# Mutating a minibinder against a bacterial peroxiredoxin

The target was a bacterial thioredoxin-dependent peroxiredoxin.

Target sequence: MSVEIGKPFPRFALPNQDGKTVKLEDFAGKWLVLYVYPKDDTPGCTIQGKSFTASKADFDDANIAVVGVSEDDVTSHKSFCDKFSFTIDLLADTRHELLKAAGVGQSEWKGTLYWDRTTFVIDPSGVLRRTYLKVKPDGHEQALLKDIAELKAQA

Starting minibinder: QSRYARRLIEAFREYRKTDPSRESIIAYLKDLAYELMMYDPDDPEAEREIIRYILEVLEEAEEEEQ

Backbone model:
Amino acid sequence: MSVEIGKPFPRFALPNQDGKTVKLEDFAGKWLVLYVYPKDDTPGCTIQGKSFTASKADFDDANIAVVGVSEDDVTSHKSFCDKFSFTIDLLADTRHELLKAAGVGQSEWKGTLYWDRTTFVIDPSGVLRRTYLKVKPDGHEQALLKDIAELKAQA
Amino acid sequence: QSRYARRLIEAFREYRKTDPSRESIIAYLKDLAYELMMYDPDDPEAEREIIRYILEVLEEAEEEEQ
């Protein structure tokens, strides 16, 4: 199953690193950056989480929520957030319900499947406006701020 | 060259300063190699530099474990 630009993003209800259920509906009235990353406690995912945390004030000022998601569980997410002082929610999709519903790709490397680093931009009405595939973390947060400002201007 | 490749190398250097076990170094390098292969394939100069550095580090780690 996959998502389409201009269509509602799939609903989800997943626990964050504190065990609190986070739903798509919680972001009504805000822009939402939902970023998929392969695995907690890895170099690329750490850089990504640090970058979004460092830019949180800029996202808040623009009325944009930033939420990460991976297949790791709540305990892993809590440890990851505490270690690096992340100020963003990380959602535990241990059953792959959101990952599959959103059509997130997988890549195989040395016999292991990895969920692709993917970012979805969802508008205040819950409609998907952009998808970024195979995202390199470096500079991605700045690109998102710019691209969402452009989307807002088009509305 | 690629800023991302340099950031990954710097992260590994910081990680090595904590004096991790050989097993931990290998696990970290596997994740780093995956990141390079997946997310920096269009910068062959950065890729070669990182691969060379990783191989040098692995050689040193194996010698230290012996």
């Amino acid at each position: 199953m996959s998502v389409e630009i201009g269509k509602p993003f799939p609903r989800f209800a997943l626990p964050n690193q504190d065990g609190k259920t986070v739903k798509l509906e919680d972001f009504a009235g805000k822009w939402l950056v939902l970023y998929v990353y392969p695995k907690d406690d890895t170099p690329g995912c750490t850089i990504q989480g640090k970058s979004f945390t460092a830019s949180k004030a800029d996202f808040d000022d623009a009325n944009i929520a930033v939420v990460g998601v991976s297949e790791d569980d709540v305990t892993s997410h809590k440890s990851f957030c505490d270690k690096f002082s992340f100020t963003i929610d990380l959602l535990a999709d241990t059953r792959h319900e959101l990952l599959k519903a959103a059509g997130v790709g997988q890549s195989e490397w040395k016999g292991t499947l990895y969920w692709d680093r993917t970012t979805f931009v969802i508008d205040p009405s819950g409609v998907l406006r952009r998808t970024y595939l195979k995202v390199k973390p470096d500079g991605h947060e700045q690109a998102l701020l710019k691209d969402i400002a452009e989307l807002k201007a088009q509305a | 060259q690629s800023r991302y490749a340099r950031r990954l190398i710097e992260a590994f250097r910081e990680y090595r300063k904590t004096d991790p076990s050989r097993e931990s170094i290998i696990a970290y390098l596997k994740d780093l190699a995956y990141e390079l292969m997946m997310y920096d394939p269009d910068d062959p100069e950065a890729e070669r530099e990182i691969i060379r550095y990783i191989l040098e580090v692995l050689e040193e780690a194996e010698e230290e474990e012996q």

All structures and binding outcomes described here were predicted by computation, and none was measured in an experiment.

## The second helix and the target's loops

Round 1 tested E35Q in the binder's second helix, where E35 lay against the target's G44 and formed a salt bridge with its R117. The variant was a poorer predicted binder and could not be placed reliably on the target. Glutamine is similar in size but neutral, so the missing charge was the likely cause.

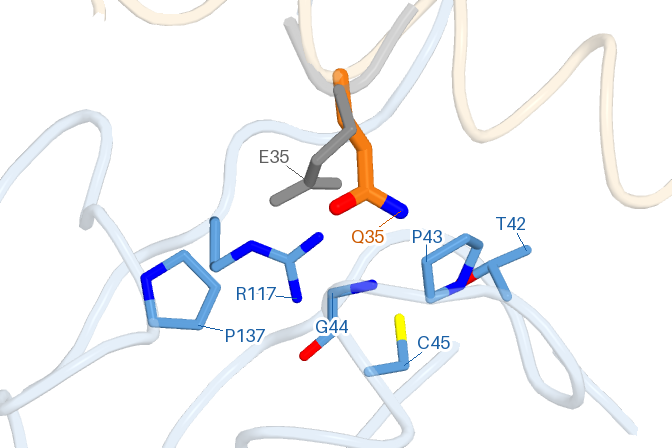
E35Q near the target's G44 and R117, with the old side chain gray, the new one orange and target residues blue. Dashes in these pictures mark polar contacts in a single prediction; the text goes by what most predictions agree on, which may be fewer bonds.

In round 2, L32M replaced a leucine resting on the target's P43. Predicted binding was essentially unchanged, and the starting design remained the running best. Methionine touched the same proline, which apparently accepted either nonpolar side chain.

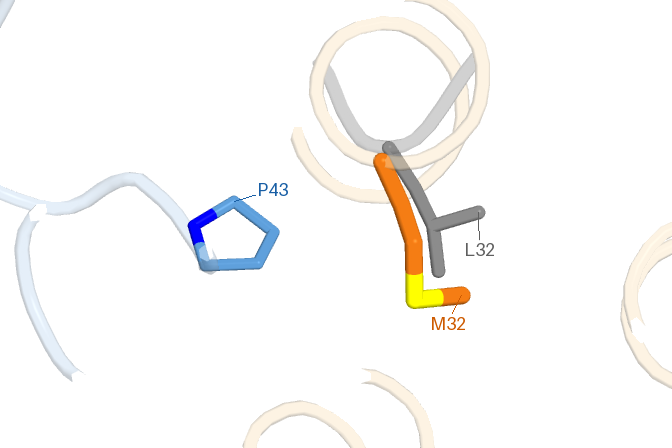
L32M beside the target's P43.

Round 3 combined K30V+Y39E. K30 only grazed the target's W109 and Y114, while Y39 lay against its V135 and K136. The pair made a comparable predicted binder and was not kept. V30 stayed peripheral, and E39 gave up V135 but formed a salt bridge with K136, perhaps an even trade.

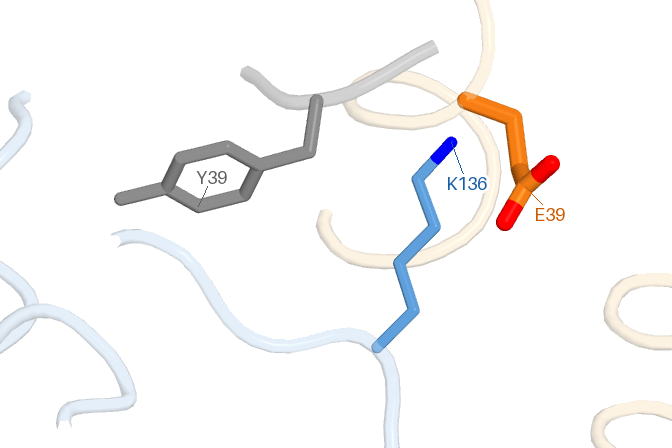
Y39E beside the target's K136, with the old binder superimposed on the new pose.

Round 4 placed a positive charge at the same site with Y39R, again removing the ring beside the target's V135 and K136. This gave a poorer predicted binder with no dependable pose. The target's nearby R117, K134 and K136 may have repelled arginine while accommodating glutamate.

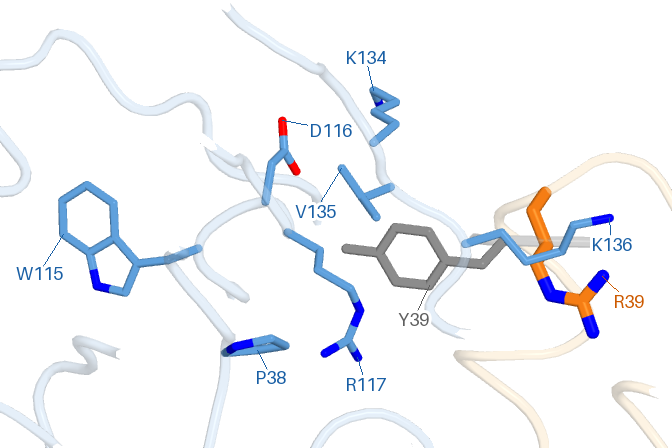
Y39R among the target's R117, K134, V135 and K136.

Round 5 introduced R7K+Y34W+M38I. On the target, R7 touched I47 and paired with D138, Y34 met W109 and Y114, and M38 reached K134. The result was neither a better nor a poorer predicted binder and was set aside. K7 kept the salt bridge but lost I47, W34 retained both aromatic partners, and I38 made no lasting contact. The methionine's contact with K134 thus seemed dispensable in this combination.

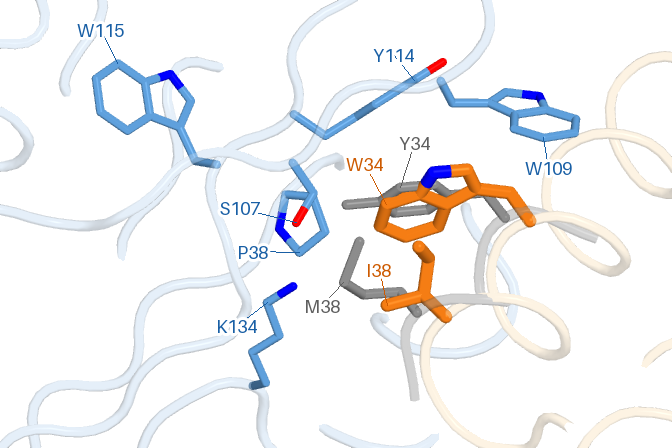
Y34W and M38I near the target's W109, Y114 and K134.

## Aromatic side chains and the surface around P43

Round 6 removed two rings with Y4Q+Y28V. Y4, in the first helix, lay against the target's I47, K136, P137 and D138, and Y28 covered its P43. A poorer predicted binder resulted, without a reliable pose. Smaller side chains probably covered these surfaces less well, although neither mutation could be blamed individually.

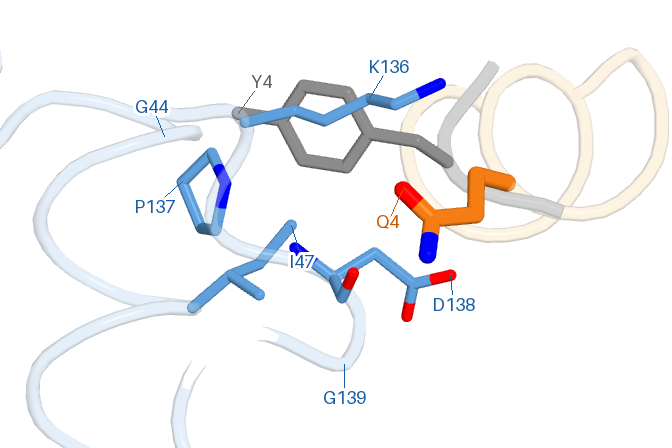
Y4Q near the target's I47, K136, P137 and D138, with the variant superimposed on the earlier design's pose.

Y34Q+E35D+M38Y followed in round 7, changing the residues that met the target's W109 and Y114, its G44 and R117, and its K134, respectively. The variant was a poorer predicted binder, and its placement was uncertain. With three mutations and no trustworthy contacts, the cause stayed unresolved.

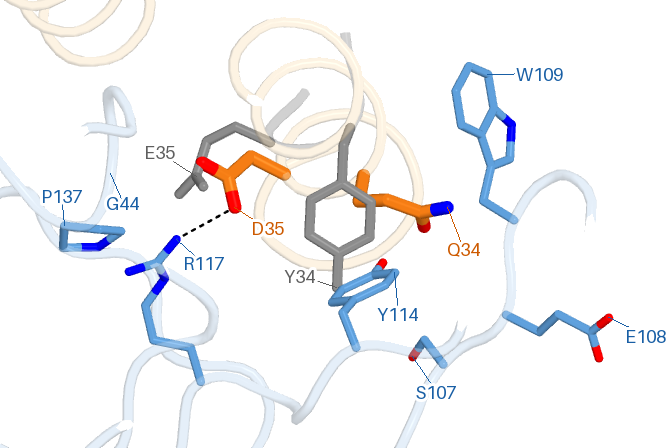
Y34Q and E35D near the target's W109, Y114, G44 and R117.

Round 8 isolated E35D, shortening the acid that paired with the target's R117. Predicted binding stayed about level, leaving the running best unchanged. D35 preserved the salt bridge and hydrogen-bonded to the backbone of the target's G44. Charge therefore appeared to matter more than length, and this mutation alone did not explain round 7.

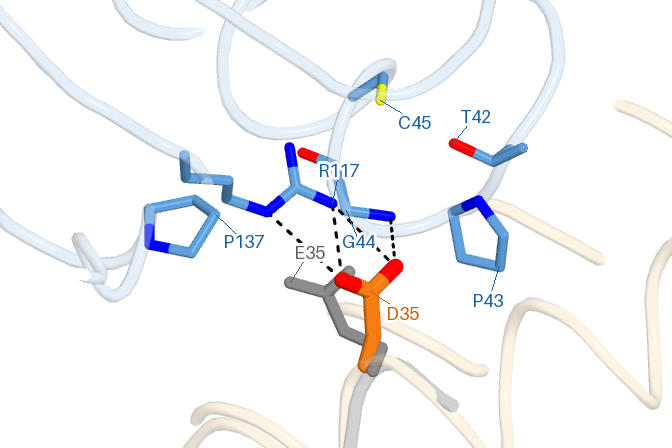
E35D beside the target's G44 and R117.

In round 9, Y28W+A33F enlarged residues that touched the target's P43 and W109, respectively. The design was a similar predicted binder and was not retained. W28 spread across the target's D41, T42, P43, T46 and F84, whereas F33 had no persistent partner. A gain at one site may have offset a loss at the other.

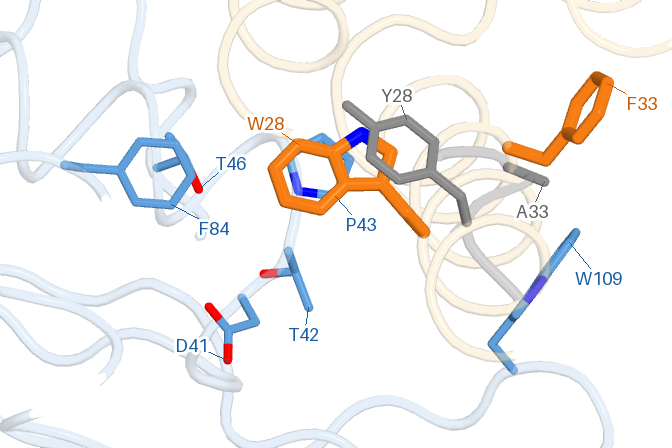
Y28W and A33F with the target's D41, T42, P43, T46, F84 and W109.

Round 10 tested Y28L+M38H, altering the contacts with the target's P43 and K134. It produced a poorer predicted binder whose pose was unresolved. Together with rounds 6 and 9, this suggested that position 28 preferred an aromatic ring, though accompanying mutations confounded each comparison.

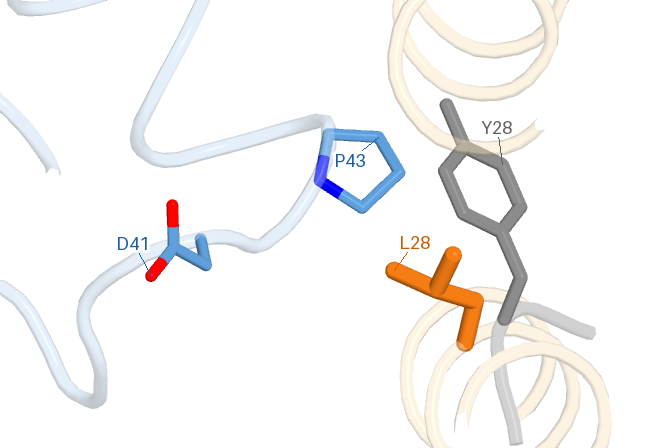
Y28L near the target's D41 and P43.

Round 11 returned to the leucine on the target's P43 with L32Q. The variant proved a poorer predicted binder and lacked a credible pose. Since methionine had been tolerated, the likely problem was a polar amide against the nonpolar proline ring.

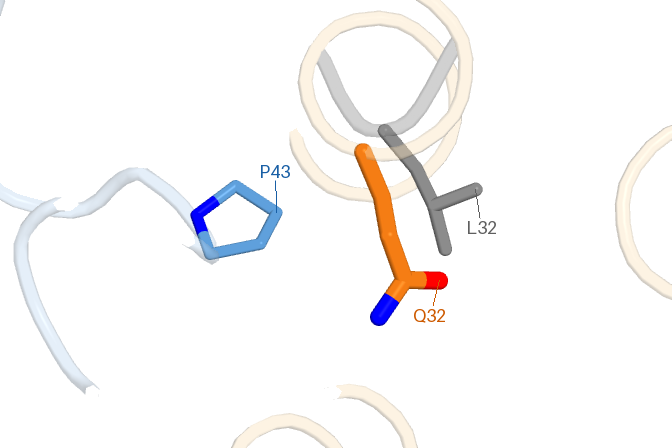
L32Q beside the target's P43.

## The W109 edge and the central contacts

K30L, in round 12, replaced the lysine that brushed the target's W109 and Y114. This was a poorer predicted binder, with no settled placement. The lysine's marginal contacts did not explain the loss, particularly as valine had been tolerated in round 3.

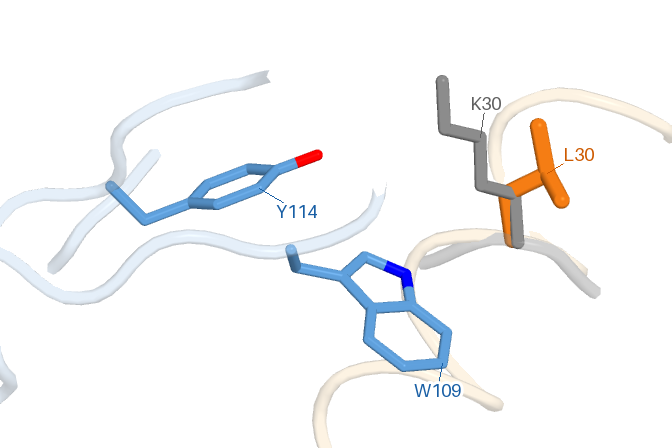
K30L near the target's W109 and Y114.

Round 13 paired K30D+Y34Q, changing both that lysine and the tyrosine lying against the target's W109 and Y114. The combination was a better predicted binder and became the running best. D30 touched and hydrogen-bonded to W109 and formed a salt bridge with the target's K110, while Q34 kept both aromatic partners. The binder's D31 also gained contact with P43, and its M38 with Y114. Reversing the charge near K110 plausibly helped, but K30D was never tested alone.

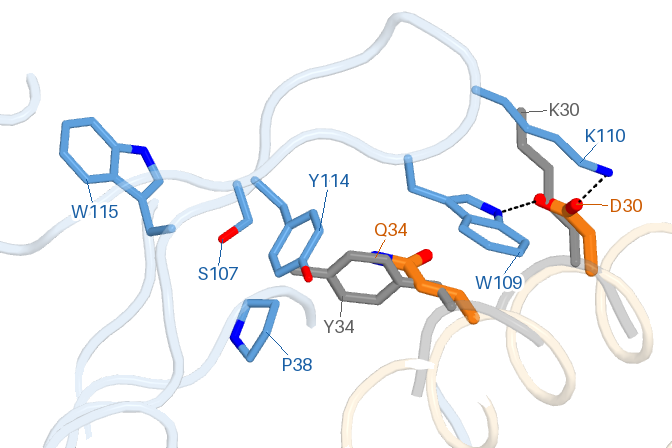
Y34Q and K30D near the target's W109, K110 and Y114.

Round 14 applied Y4F to this design, removing only the hydroxyl from the ring against the target's I47, K136, P137 and D138. The variant was a much poorer predicted binder and could not be positioned with confidence. The hydroxyl evidently mattered in the model, but the tyrosine's contacts included no hydrogen bond to explain why.

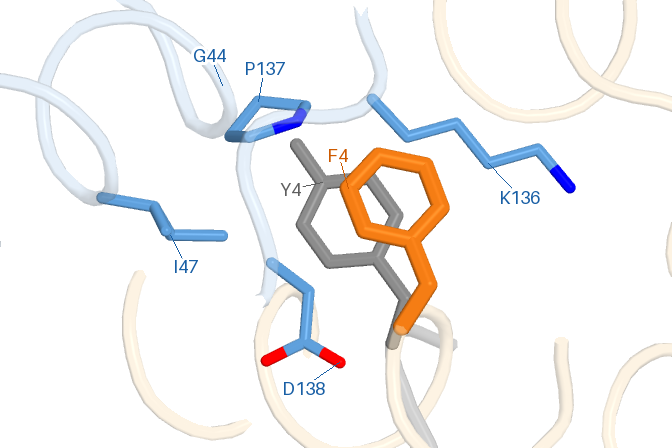
Y4F beside the target's I47, K136, P137 and D138.

Round 15 combined L8M+D31E+E35I. On the target, L8 touched P43 and I47, D31 met T42 and P43 and paired with K39, and E35 lay on G44 and paired with R117. A far poorer predicted binder emerged, again without a usable pose. Losing the acid at position 35 was a plausible cause, given round 1, but the other mutations may have contributed.

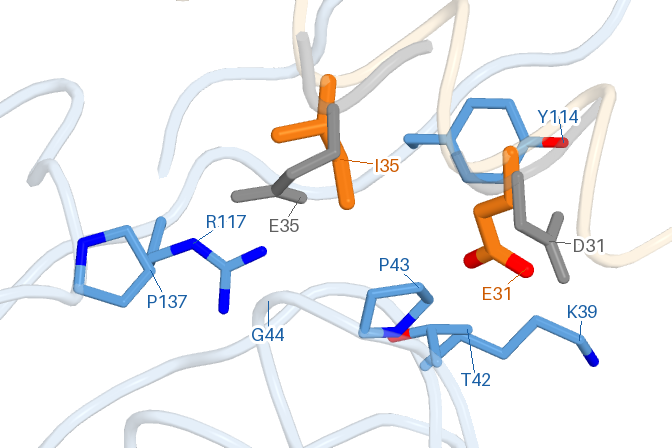
D31E and E35I near the target's K39, T42, P43, G44 and R117.

## The target helix carrying T46 and I47

Round 16 introduced A11V+L32M+A33L. A11 had no regular target contact, L32 rested on the target's P43, and A33 touched its W109. This design was a much better predicted binder and took over as the running best. V11 reached the target's P43, T46 and I47, while M32 and L33 kept their predecessors' partners. The binder's E14 gained a salt bridge with K50 and a contact with F84, although its M38 left Y114 and its Y39 left K136. Fuller nonpolar packing probably helped. L32M had been neutral on the starting design, which pointed toward the two alanine replacements without separating them.

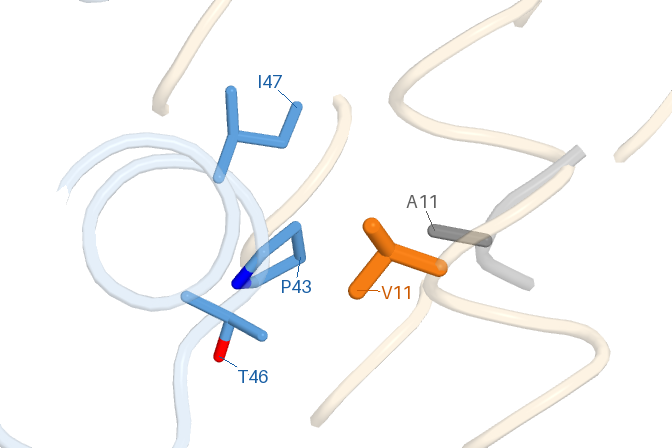
A11V against the target's P43, T46 and I47.

In round 17, R7M replaced an arginine that by then touched the target's I47, hydrogen-bonded to its S51 and paired with its D138. The variant was a better predicted binder and was carried forward. M7 lay against I47 and D138 without either polar bond, and the binder's E14 lost its contact with F84. A nonpolar chain may have suited I47 better than arginine or lysine did, while the binder's R3 still supplied a salt bridge to D138.

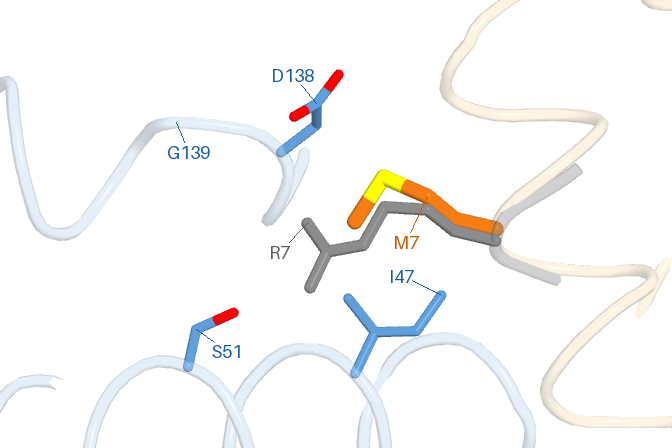
R7M near the target's I47, S51 and D138.

## The interface as a whole

The best design overall carried R7M+A11V+K30D+L32M+A33L+Y34Q. It was a far better predicted binder than the starting design, with a confidently modelled interface.

Final minibinder: QSRYARMLIEVFREYRKTDPSRESIIAYLDDMLQELMMYDPDDPEAEREIIRYILEVLEEAEEEEQ

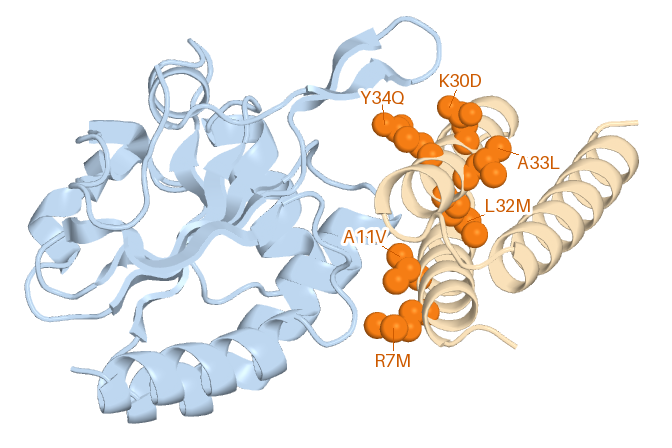
The final complex, with the target pale blue, the binder pale orange and side chains that differ from the start shown as orange spheres.

The predictions favored nonpolar coverage of the target's P43, T46 and I47, supplied by binder M7, L8, V11 and M32, with leucine also acceptable at position 32. They favored tyrosine specifically at position 4, against the target's I47 and K136 to D138, and probably an aromatic ring at position 28. The target's W109 was met by binder D30, L33, Q34, M37 and M38, with no ring required at position 34.

Around this packing, the predictions favored complementary charges. The clearest case was an acid at binder position 35 facing the target's R117. The best design also paired its D30, E14, D40 and R3 with the target's K110, K50, K136 and D138, respectively, though these pairs were not tested individually. The choices to avoid were a neutral residue at binder position 35, glutamine at 32, arginine at 39, leucine at 30 and loss of the tyrosine hydroxyl at 4.